Designing an antibody Fv against an arsenate reductase

The target, arsenate reductase (glutaredoxin) from Lentimicrobiaceae, possibly one domain of the protein: MEIYHNPRCRKSRAALQYLRDNYSQFKIIEYLKEPLDSISFGKLLKKLGKRPSEMMRTNESIYKSEYKGKEFSDAQWIKIMVGNPKLIKRPIVVKDDEAIWADPSDLLISFLD

The starting Fv: VH: QVQLQESGAEVMKPGASVKISCKATGYNFTVYAMEWMKQRPGGGLEYIGEIDIFDGVLYYNEKFKGKATFTADTSSNTAYMQLSSLTSEDSAVYYCAREFFPEFYWGQGTTLTVSS VL: DIELTQSPATLSVTPGDSVSLSCRASQSVRSDLHWYQQKSHEPPRLLIKYATRLMSGIPSRFSGSGSGTDFTLSINSVETEDFGMYFCGQGYGEFLTFGGGTKLEIK

Folding the sequences together gives this model.
């Protein structure tokens, strides 16, 4: 079990606290410090059951200035997002071959149950 | 039951420091962050910051850097906030809270009055 | 920081009246907007999470609506226990921010 974590994000901290209270073993991945590559992110999206655009943080200044209103393929979005990992929605919790974007944080309870 | 018991009301002179305590019961203290909030009379809440008790990592709102300092004592399940260089602007009710946002378990509040 | 502006500052009403409280965000918080009630000398109580989701144990006369920047808390047929302060809070930004509050008071 893994969590893709941003310590500056309250929802990411809330999900991490839930995992610590209920599970003894899981991996914490700070994806802003150790970025995913296109292959790893593609596999993560498959586990989420999401297209890259569904995992995009559209409030980020780089999205608004460089990418808003432009059309890209999924492969192109994956490349953009791994090159700008602040664009990736968080937290993401992975259990086996499934993953969830744990926002709102209480979705994590039903996902892990 | 989750309970947070804060220290009692304080009356302080400008320039002093004060340390507010928050004793936690009813949950695993080391797993949850402890948050601190400020509320002036008739006003809204301000987030001061938090301490992640698990690893000791501190998060401060920029407005409160240098004003507030967080510590914790895991042997007594008590979190602390120190406010330094007090002014009349620091007169407020201060809450500790344990979160699973947007939910909070609140302390009862500590009233701080800073007057000359 | 994301600023939350609540209006009106004060609502004076008679029990049985219906009211709406407004919260406006300086930028989109999507649905990450929450409503709290605070009675005198008490800490806040969460009423509605994520704009519209009523908390367990909260009377059905409370409801929330809105998304993005404009949000409303509605109280249908105010009861005497409803008087107090109401705050919106957001968790979308890096820091929590809260509105200045609306005081609901008896006329």
């Amino acid at each position: 079990m893994e969590i893709y974590h941003n310590p500056r994000c309250r929802k990411s901290r809330a999900a991490l606290q839930y995992l610590r209270d209920n599970y003894s073993q899981f991996k914490i991945i700070e994806y802003l410090k150790e970025p995913l590559d296109s292959i790893s992110f593609g596999k993560l999206l498959k586990k989420l059951g999401k297209r890259p655009s569904e995992m995009m943080r559209t409030n980020e200044s780089i999205y608004k200035s460089e990418y808003k209103g432009k059309e890209f393929s999924d492969a192109q979005w994956i490349k953009i997002m791994v090159g700008n990992p602040k664009l990736i929605k968080r937290p993401i919790v992975v259990k086996d071959d499934e993953a969830i974007w744990a926002d709102p944080s209480d979705l994590l309870i039903s996902f892990l149950d | 039951q989750v309970q947070l018991q804060e220290s009692g009301a304080e009356v302080m002179k400008p320039g002093a420091s004060v340390k507010i305590s928050c004793k936690a019961t009813g949950y695993n203290f080391t797993v949850y962050a402890m948050e601190w909030m400020k509320q002036r009379p008739g006003g809204g809440l301000e987030y001061i910051g938090e301490i992640d008790i698990f690893d000791g990592v501190l998060y401060y709102n920029e407005k409160f850097k240098g004003k507030a300092t967080f510590t914790a004592d895991t042997s007594s399940n008590t979190a602390y906030m120190q406010l330094s260089s007090l002014t009349s602007e620091d007169s407020a009710v201060y809450y500790c809270a344990r979160e699973f946002f947007p939910e909070f378990y609140w302390g009862q509040g500590t009233t701080l009055t800073v007057s000359s | 920081d994301i600023e939350l502006t609540q209006s009106p500052a004060t609502l004076s009403v008679t029990p049985g009246d219906s009211v709406s409280l407004s919260c406006r965000a300086s930028q989109s918080v999507r649905s990450d907007l929450h409503w709290y009630q605070q009675k005198s000398h008490e800490p806040p109580r969460l009423l509605i999470k994520y704009a519209t989701r009523l908390m367990s144990g909260i009377p059905s006369r409370f409801s929330g609506s809105g998304s993005g920047t404009d949000f409303t808390l509605s109280i249908n047929s105010v009861e005497t226990e409803d008087f107090g302060m109401y705050f919106c809070g957001q968790g979308y930004g890096e820091f929590l921010t809260f509105g200045g509050g609306t005081k609901l008071e008896i006329k």

The site centers on a target helix carrying R10, K11, R13, A14, Q17, Y18, R20 and D21. Around it lie the loop residues P7, R8, N59, D103 and P104, and a second helical patch with S105, D106 and I109. The heavy chain initially covers R10 through D21 and the second patch, while the light chain reaches R8, R10, K11, N59, P104 and D106.

All structures and binding changes here are computed, and none is measured. Numbering runs sequentially along each chain, without an antibody numbering scheme. Each step is compared with the parent, the best design up to that point.

What does light-chain R30E do? It is predicted to be advantageous. In CDR-L1, R30 rests against target W101 but brings its positive charge close to target K89. E30 gives up both encounters and only grazes target N59. Relief of repulsion probably outweighs the lost packing, and an acid suits this largely basic site. The variant becomes the parent.

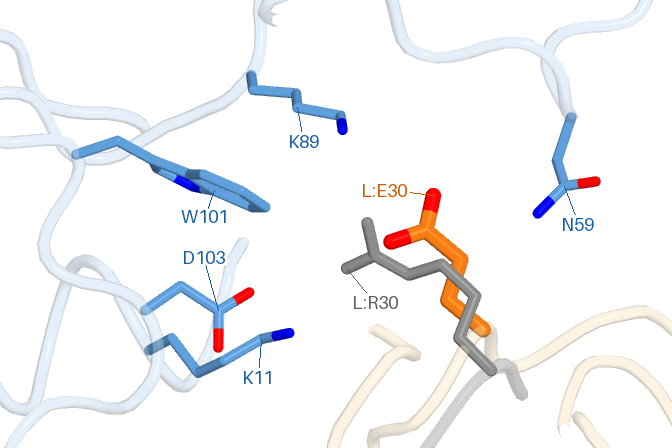
Light-chain R30E near target K11, N59, K89, W101 and D103, with the old side chain gray, the new one orange and target residues blue. These views use one predicted model apiece and draw its polar contacts as dashes; the text goes by what most predictions agree on, which may be fewer bonds.

How does heavy-chain Y32P fare? This replacement is expected to reduce affinity. Y32, in CDR-H1, lies against target Q17 and D21 and hydrogen-bonds to D21. Proline has neither the reach nor the hydroxyl, and just brushes Q17. New salt bridges from heavy-chain D55 to target R20 and heavy-chain R98 to target D21 apparently fail to compensate, so the parent stays.

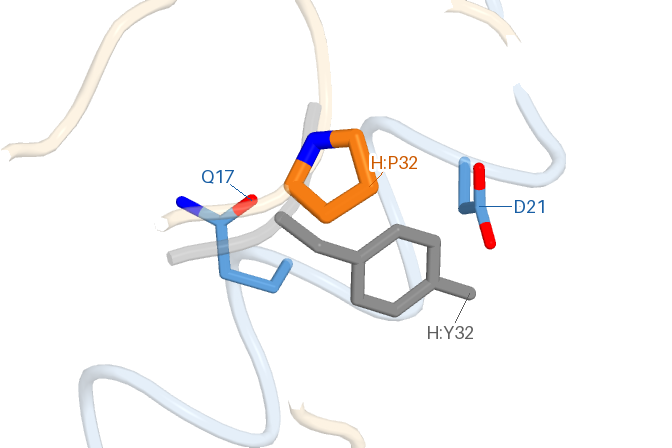
Heavy-chain Y32P with target Q17 and D21.

What follows from light-chain S28L? It is predicted to be tolerated. The CDR-L1 serine hydrogen-bonds to target N59, whereas leucine makes only glancing contact. That bond seems to contribute little, but with no gain the replacement is not kept.

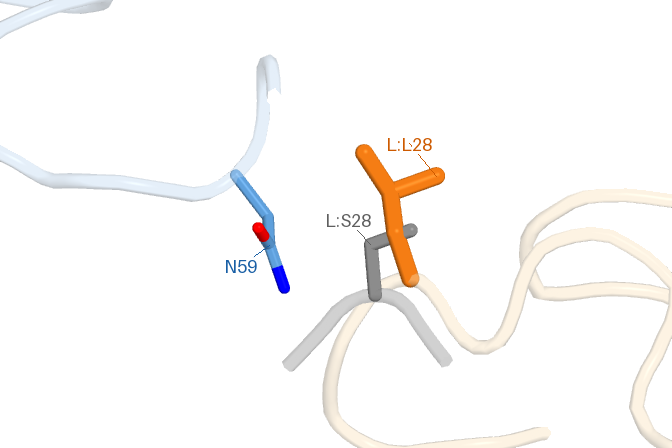
Light-chain S28L beside target N59.

What about heavy-chain V31I/Y32F/F54L? The combination is predicted to be severely damaging and is dropped. In the parent, V31 and Y32 of CDR-H1 and F54 of CDR-H2 together cover target Q17, R20 and D21. The variant yields no reliable bound structure, so its contacts are unknown. Phenylalanine cannot make the tyrosine's hydrogen bond to D21, but no one replacement can be blamed.

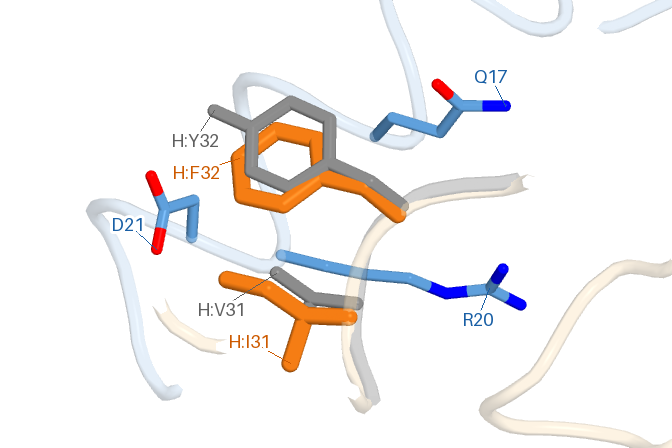
Heavy-chain Y32F and V31I, laid onto the earlier design's pose, with target Q17, R20 and D21.

How does heavy-chain A33G/E50K with light-chain G91T compare? Affinity is expected to fall. Heavy-chain E50, in CDR-H2, forms salt bridges with target R10 and R13; lysine loses both and puts a positive charge beside R13. Heavy-chain G33 gains a backbone hydrogen bond to target Q17, and light-chain T91 packs against R10, where the old residues made only faint contact. The charge reversal is the likeliest cause, although it is not tested alone. The parent stands.

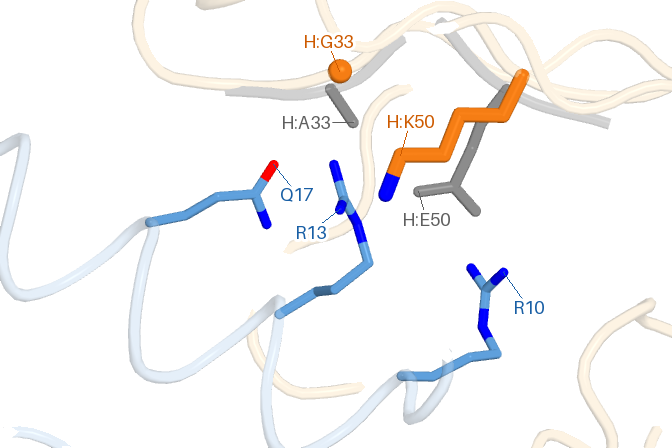
Heavy-chain E50K and A33G with target R10, R13 and Q17.

What is the effect of light-chain Y50H? Predicted affinity is essentially unchanged. Either ring at this CDR-L2 position sits against target P104, which suggests that the contact does not require tyrosine. Heavy-chain F100 picks up packing against target I109 without a net benefit, and Y50 is retained.

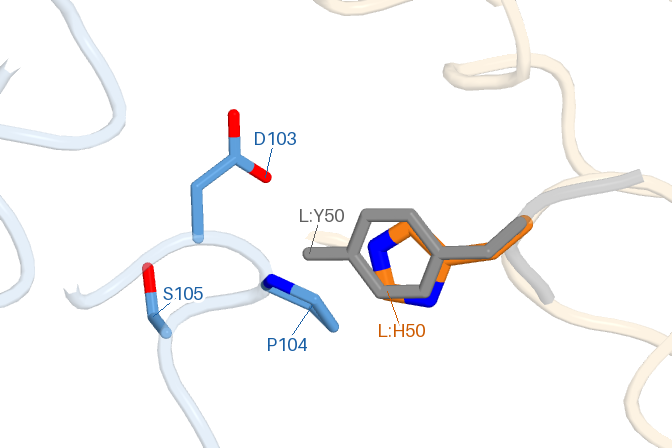
Light-chain Y50H near target D103, P104 and S105.

What happens with heavy-chain D52I? It is expected to enhance affinity. The CDR-H2 aspartate's salt bridge to target R20 gives way to isoleucine packing against target R13. Elsewhere in the heavy chain, V31 gains contact with target Q17 and Y47 with target R10, while Y59 moves from R13 to target R8. An exposed salt bridge can be worth little because water competes for both charges, and nonpolar contact with an arginine's long side chain may serve better here. This variant is the new parent.

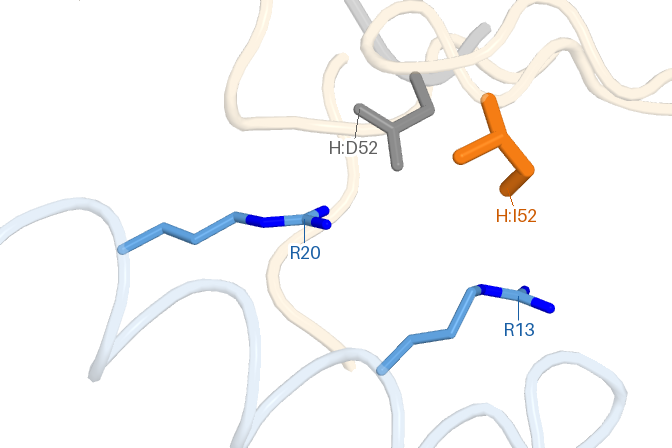
Heavy-chain D52I with target R13 and R20.

And heavy-chain F54Y? The replacement is predicted to be damaging. F54 leans on target R20, but tyrosine holds no persistent contact with the target. The added hydroxyl may disturb the way the ring fits against the arginine. Phenylalanine stays.

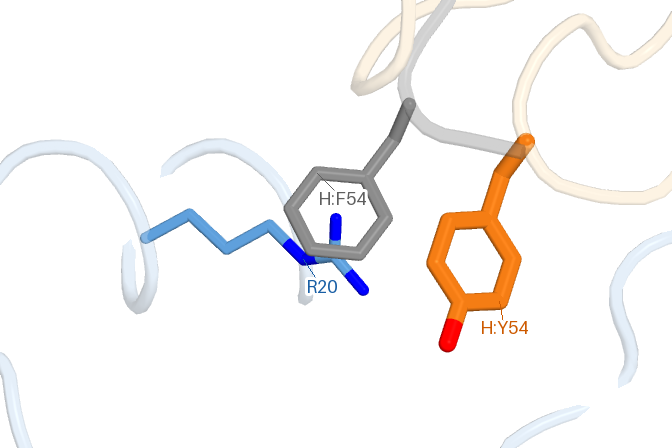
Heavy-chain F54Y beside target R20.

Does light-chain M55L make a difference? It is predicted to be tolerated, with no appreciable change. Neither methionine nor leucine at this CDR-L2 position makes lasting contact with the target, which fits the neutral result. The parent is unchanged.

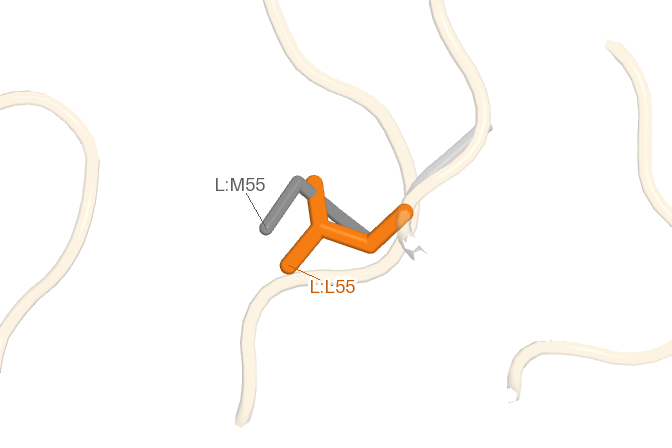
Light-chain M55L, with no target residue close enough to be drawn.

What comes of heavy-chain E35D/E99Q with light-chain D32E? Together they are expected to reduce affinity and are set aside. Heavy-chain D35 preserves the salt bridge to target R10. In CDR-H3, Q99 keeps a backbone hydrogen bond to target Q17 but trades salt bridges with R10 and R13 for packing against R10. Light-chain E32 still pairs with target K11, yet the longer acid also approaches target D103, and light-chain Y50 loses its contact with K11. Heavy-chain Y59 shifts from target R8 to P7 and R13. Lost attraction and new repulsion could both contribute.

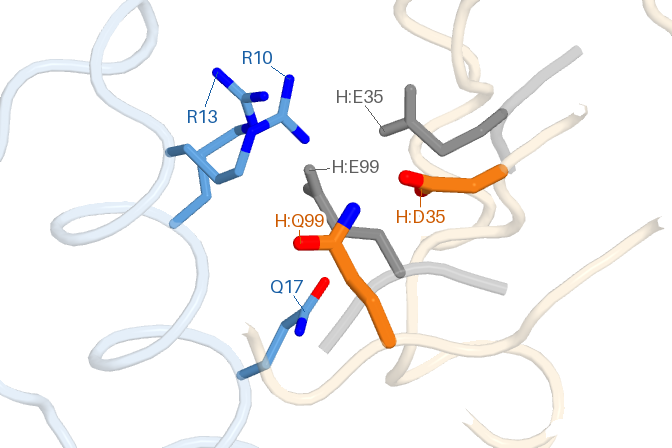
Heavy-chain E99Q and E35D with target R10, R13 and Q17.

Where does light-chain Y50V lead? Little change in affinity is expected. Valine keeps the packing against target P104 but not the tyrosine's contact with target K11. Light-chain E30 loses a hydrogen bond to target N59, while heavy-chain Y59 gains one to the backbone of target P7. Taken with the histidine result, this suggests that P104 needs only modest cover. Valine is not adopted.

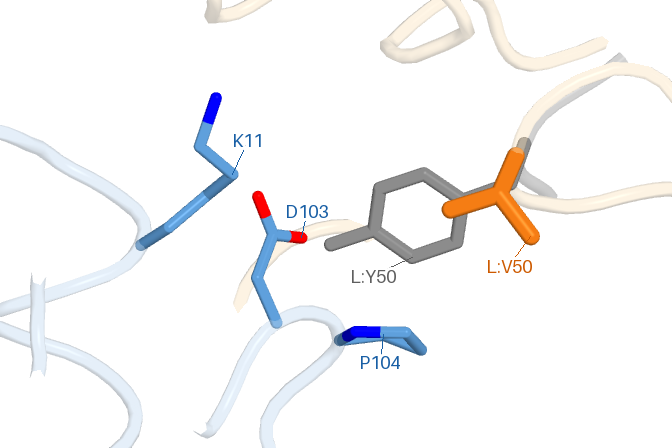
Light-chain Y50V near target K11, D103 and P104.

How does light-chain L96S do? This replacement is predicted to be tolerated. The CDR-L3 leucine packs against target R10, and serine maintains contact while adding a hydrogen bond. The polar gain may simply offset the smaller nonpolar surface, and the parent keeps L96.

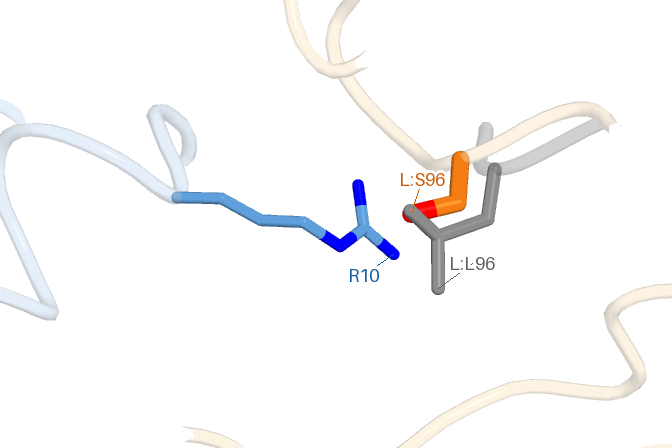
Light-chain L96S beside target R10.

What results from heavy-chain Y32R/E35S with light-chain F95M? The set is expected to reduce affinity sharply and is discarded. It removes the tyrosine that engages target Q17 and D21 and one of the acids paired with target R10; light-chain F95 only skims R10. No trustworthy complex emerges, so new contacts cannot be read. Weakening both ends of the helix contact at once is a plausible explanation.

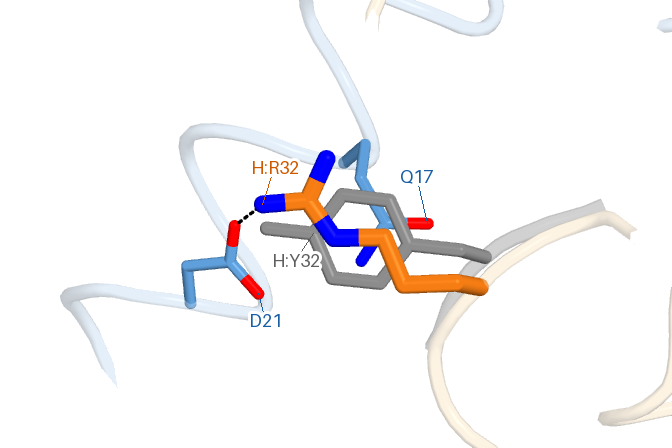
Heavy-chain Y32R with target Q17 and D21.

What does heavy-chain F54M bring? A loss of affinity is predicted. Methionine still packs against target R20, so the local contact does not explain the result, though light-chain E30 loses its bond to target N59 and light-chain Y50 its contact with target K11. Since tyrosine also fares worse, the flat, wholly nonpolar phenylalanine ring may fit R20 particularly well. It is retained.

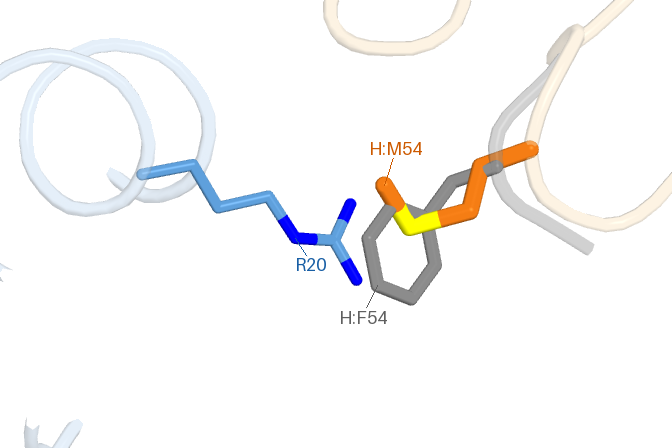
Heavy-chain F54M beside target R20.

How does light-chain D32Y turn out? It is predicted to be strongly damaging. D32, in CDR-L1, both packs against target K11 and forms a salt bridge with it. Tyrosine touches K11 and target D103 and hydrogen-bonds to D103, but the ion pair disappears, as does the contact between light-chain Y50 and K11. Lost charge, added bulk or both probably outweigh the new bond, and D32 stays.

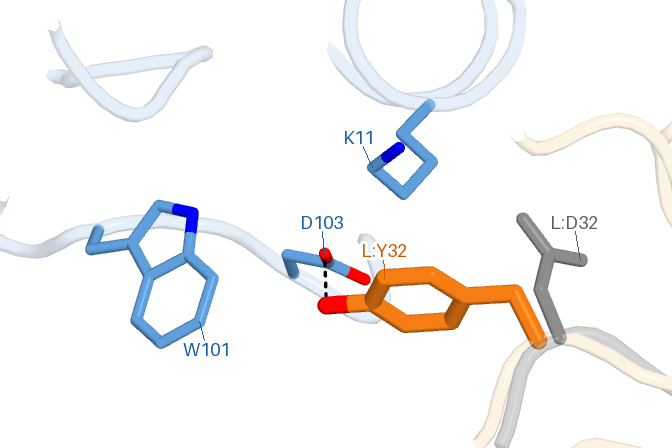
Light-chain D32Y with target K11, W101 and D103.

What of heavy-chain Y59F/E99T with light-chain K49H? The combination is predicted to be tolerated. Heavy-chain F59 packs against target R13, where the tyrosine met target R8. Heavy-chain T99 loses the salt bridges to target R10 and R13 and only brushes target Q17, while light-chain H49, in the framework, loses the bridge to target D106. Heavy-chain F100 gains contact with target S105, but several other contacts fade. The contacts do not readily explain an even result, though other charged residues facing R10, R13 and D106 may provide redundancy. The parent is kept.

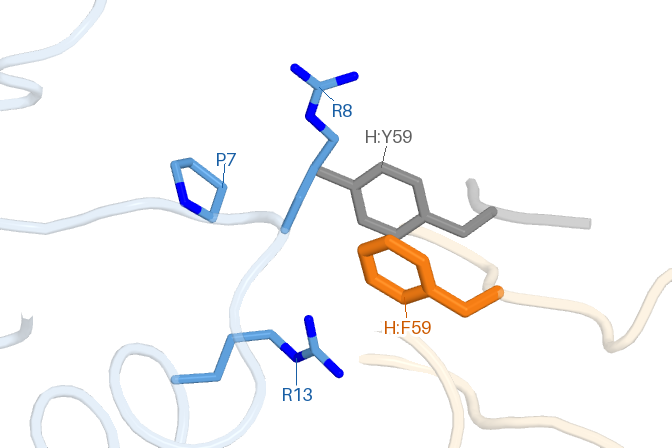
Heavy-chain Y59F near target P7, R8 and R13.

What is the outcome of heavy-chain M34I/P102A with light-chain M55L? These replacements are expected to enhance affinity greatly, and all three enter the parent. None of the positions holds steady contact with the target, before or after. In the heavy chain, Y59 gains a hydrogen bond to the backbone of target P7 and packing against target R13, and F100 gains target I109, while Y47 leaves target R10 and I52 leaves R13. The benefit is presumably indirect, perhaps through altered support for CDR-H1 or freedom in CDR-H3. Light-chain M55L is neutral alone, which points toward the heavy-chain replacements or the combination without singling one out.

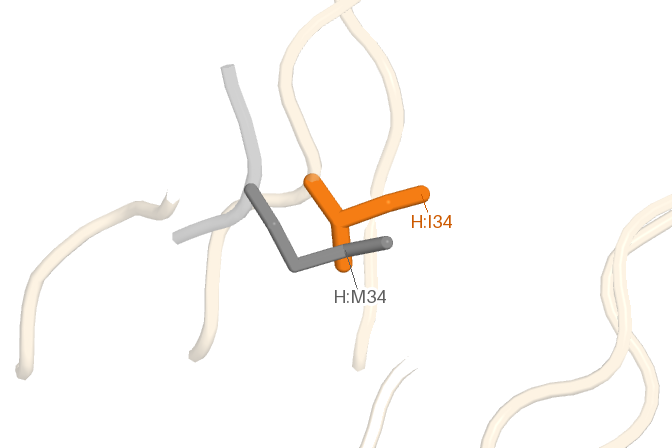
Heavy-chain M34I, with no target residue close enough to be drawn.

What happens with heavy-chain Y32R/E35L and light-chain R53Y? They are predicted to be damaging and are not carried forward. Heavy-chain R32 forms a salt bridge with target D21 but loses the tyrosine's packing, and heavy-chain V31 and A33 lose their contacts with target Q17. Heavy-chain L35 gives up the bridge to target R10, and light-chain Y53 the bridge to target D106. One new ion pair seemingly cannot repay these losses, whose separate costs are unknown.

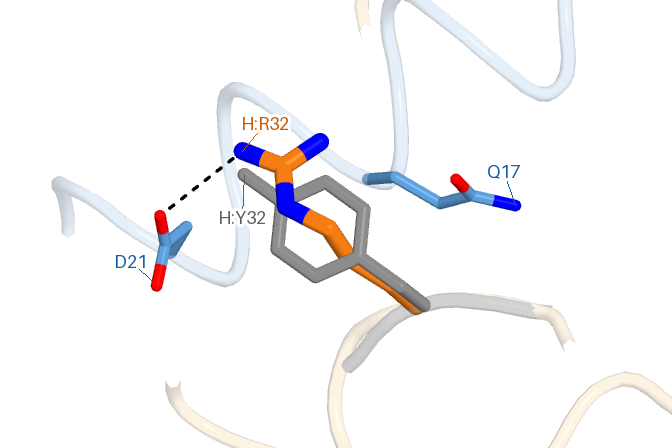
Heavy-chain Y32R beside target Q17 and D21.

The best design overall carries heavy-chain M34I/D52I/P102A and light-chain R30E/M55L. Its modelled interface is confident, and it is predicted to bind far better than the starting Fv.

Its sequence: VH: QVQLQESGAEVMKPGASVKISCKATGYNFTVYAIEWMKQRPGGGLEYIGEIIIFDGVLYYNEKFKGKATFTADTSSNTAYMQLSSLTSEDSAVYYCAREFFAEFYWGQGTTLTVSS VL: DIELTQSPATLSVTPGDSVSLSCRASQSVESDLHWYQQKSHEPPRLLIKYATRLLSGIPSRFSGSGSGTDFTLSINSVETEDFGMYFCGQGYGEFLTFGGGTKLEIK

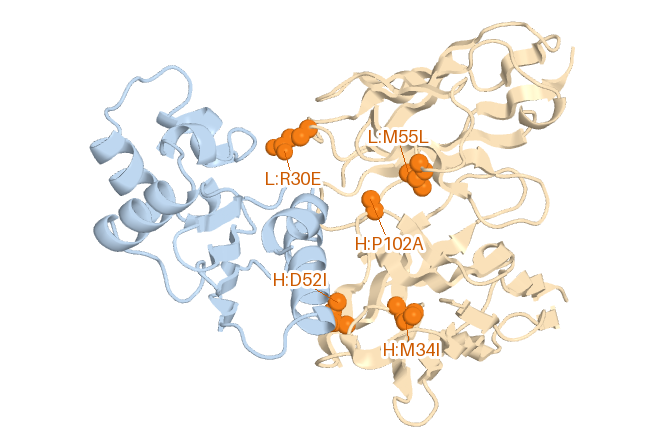
The whole final complex, with the target pale blue, the binder pale orange and side chains that differ from the start as orange spheres.

The predictions favor a binder that meets the target's basic cluster with acids. In the final model, heavy-chain E35, E50 and E99 surround R10, E50 also reaches R13, and light-chain E94 pairs with R8. Every variant replacing E35 or E50 fares worse, though always alongside other replacements, whereas E99 can be lost in one combination. At target K11, light-chain E30 now supplies the salt bridge, despite lying near target D103, and light-chain D32 packs alongside. Light-chain K49 and R53 answer target D106 with positive charge.

Elsewhere the predictions favor packing: heavy-chain Y32 against target Q17 and D21, with its hydrogen bond, heavy-chain F54 against target R20, and isoleucine over aspartate at heavy-chain 52. Heavy-chain F100 and F101 cover the patch around target Y18 and I109, although neither is tested by replacement. Light-chain 28, 50 and 96 appear permissive, and positions that do not touch the target can matter greatly. The choices to avoid are arginine at light-chain 30, tyrosine at light-chain 32, probably lysine at heavy-chain 50, and giving up the native rings at heavy-chain 32 and 54.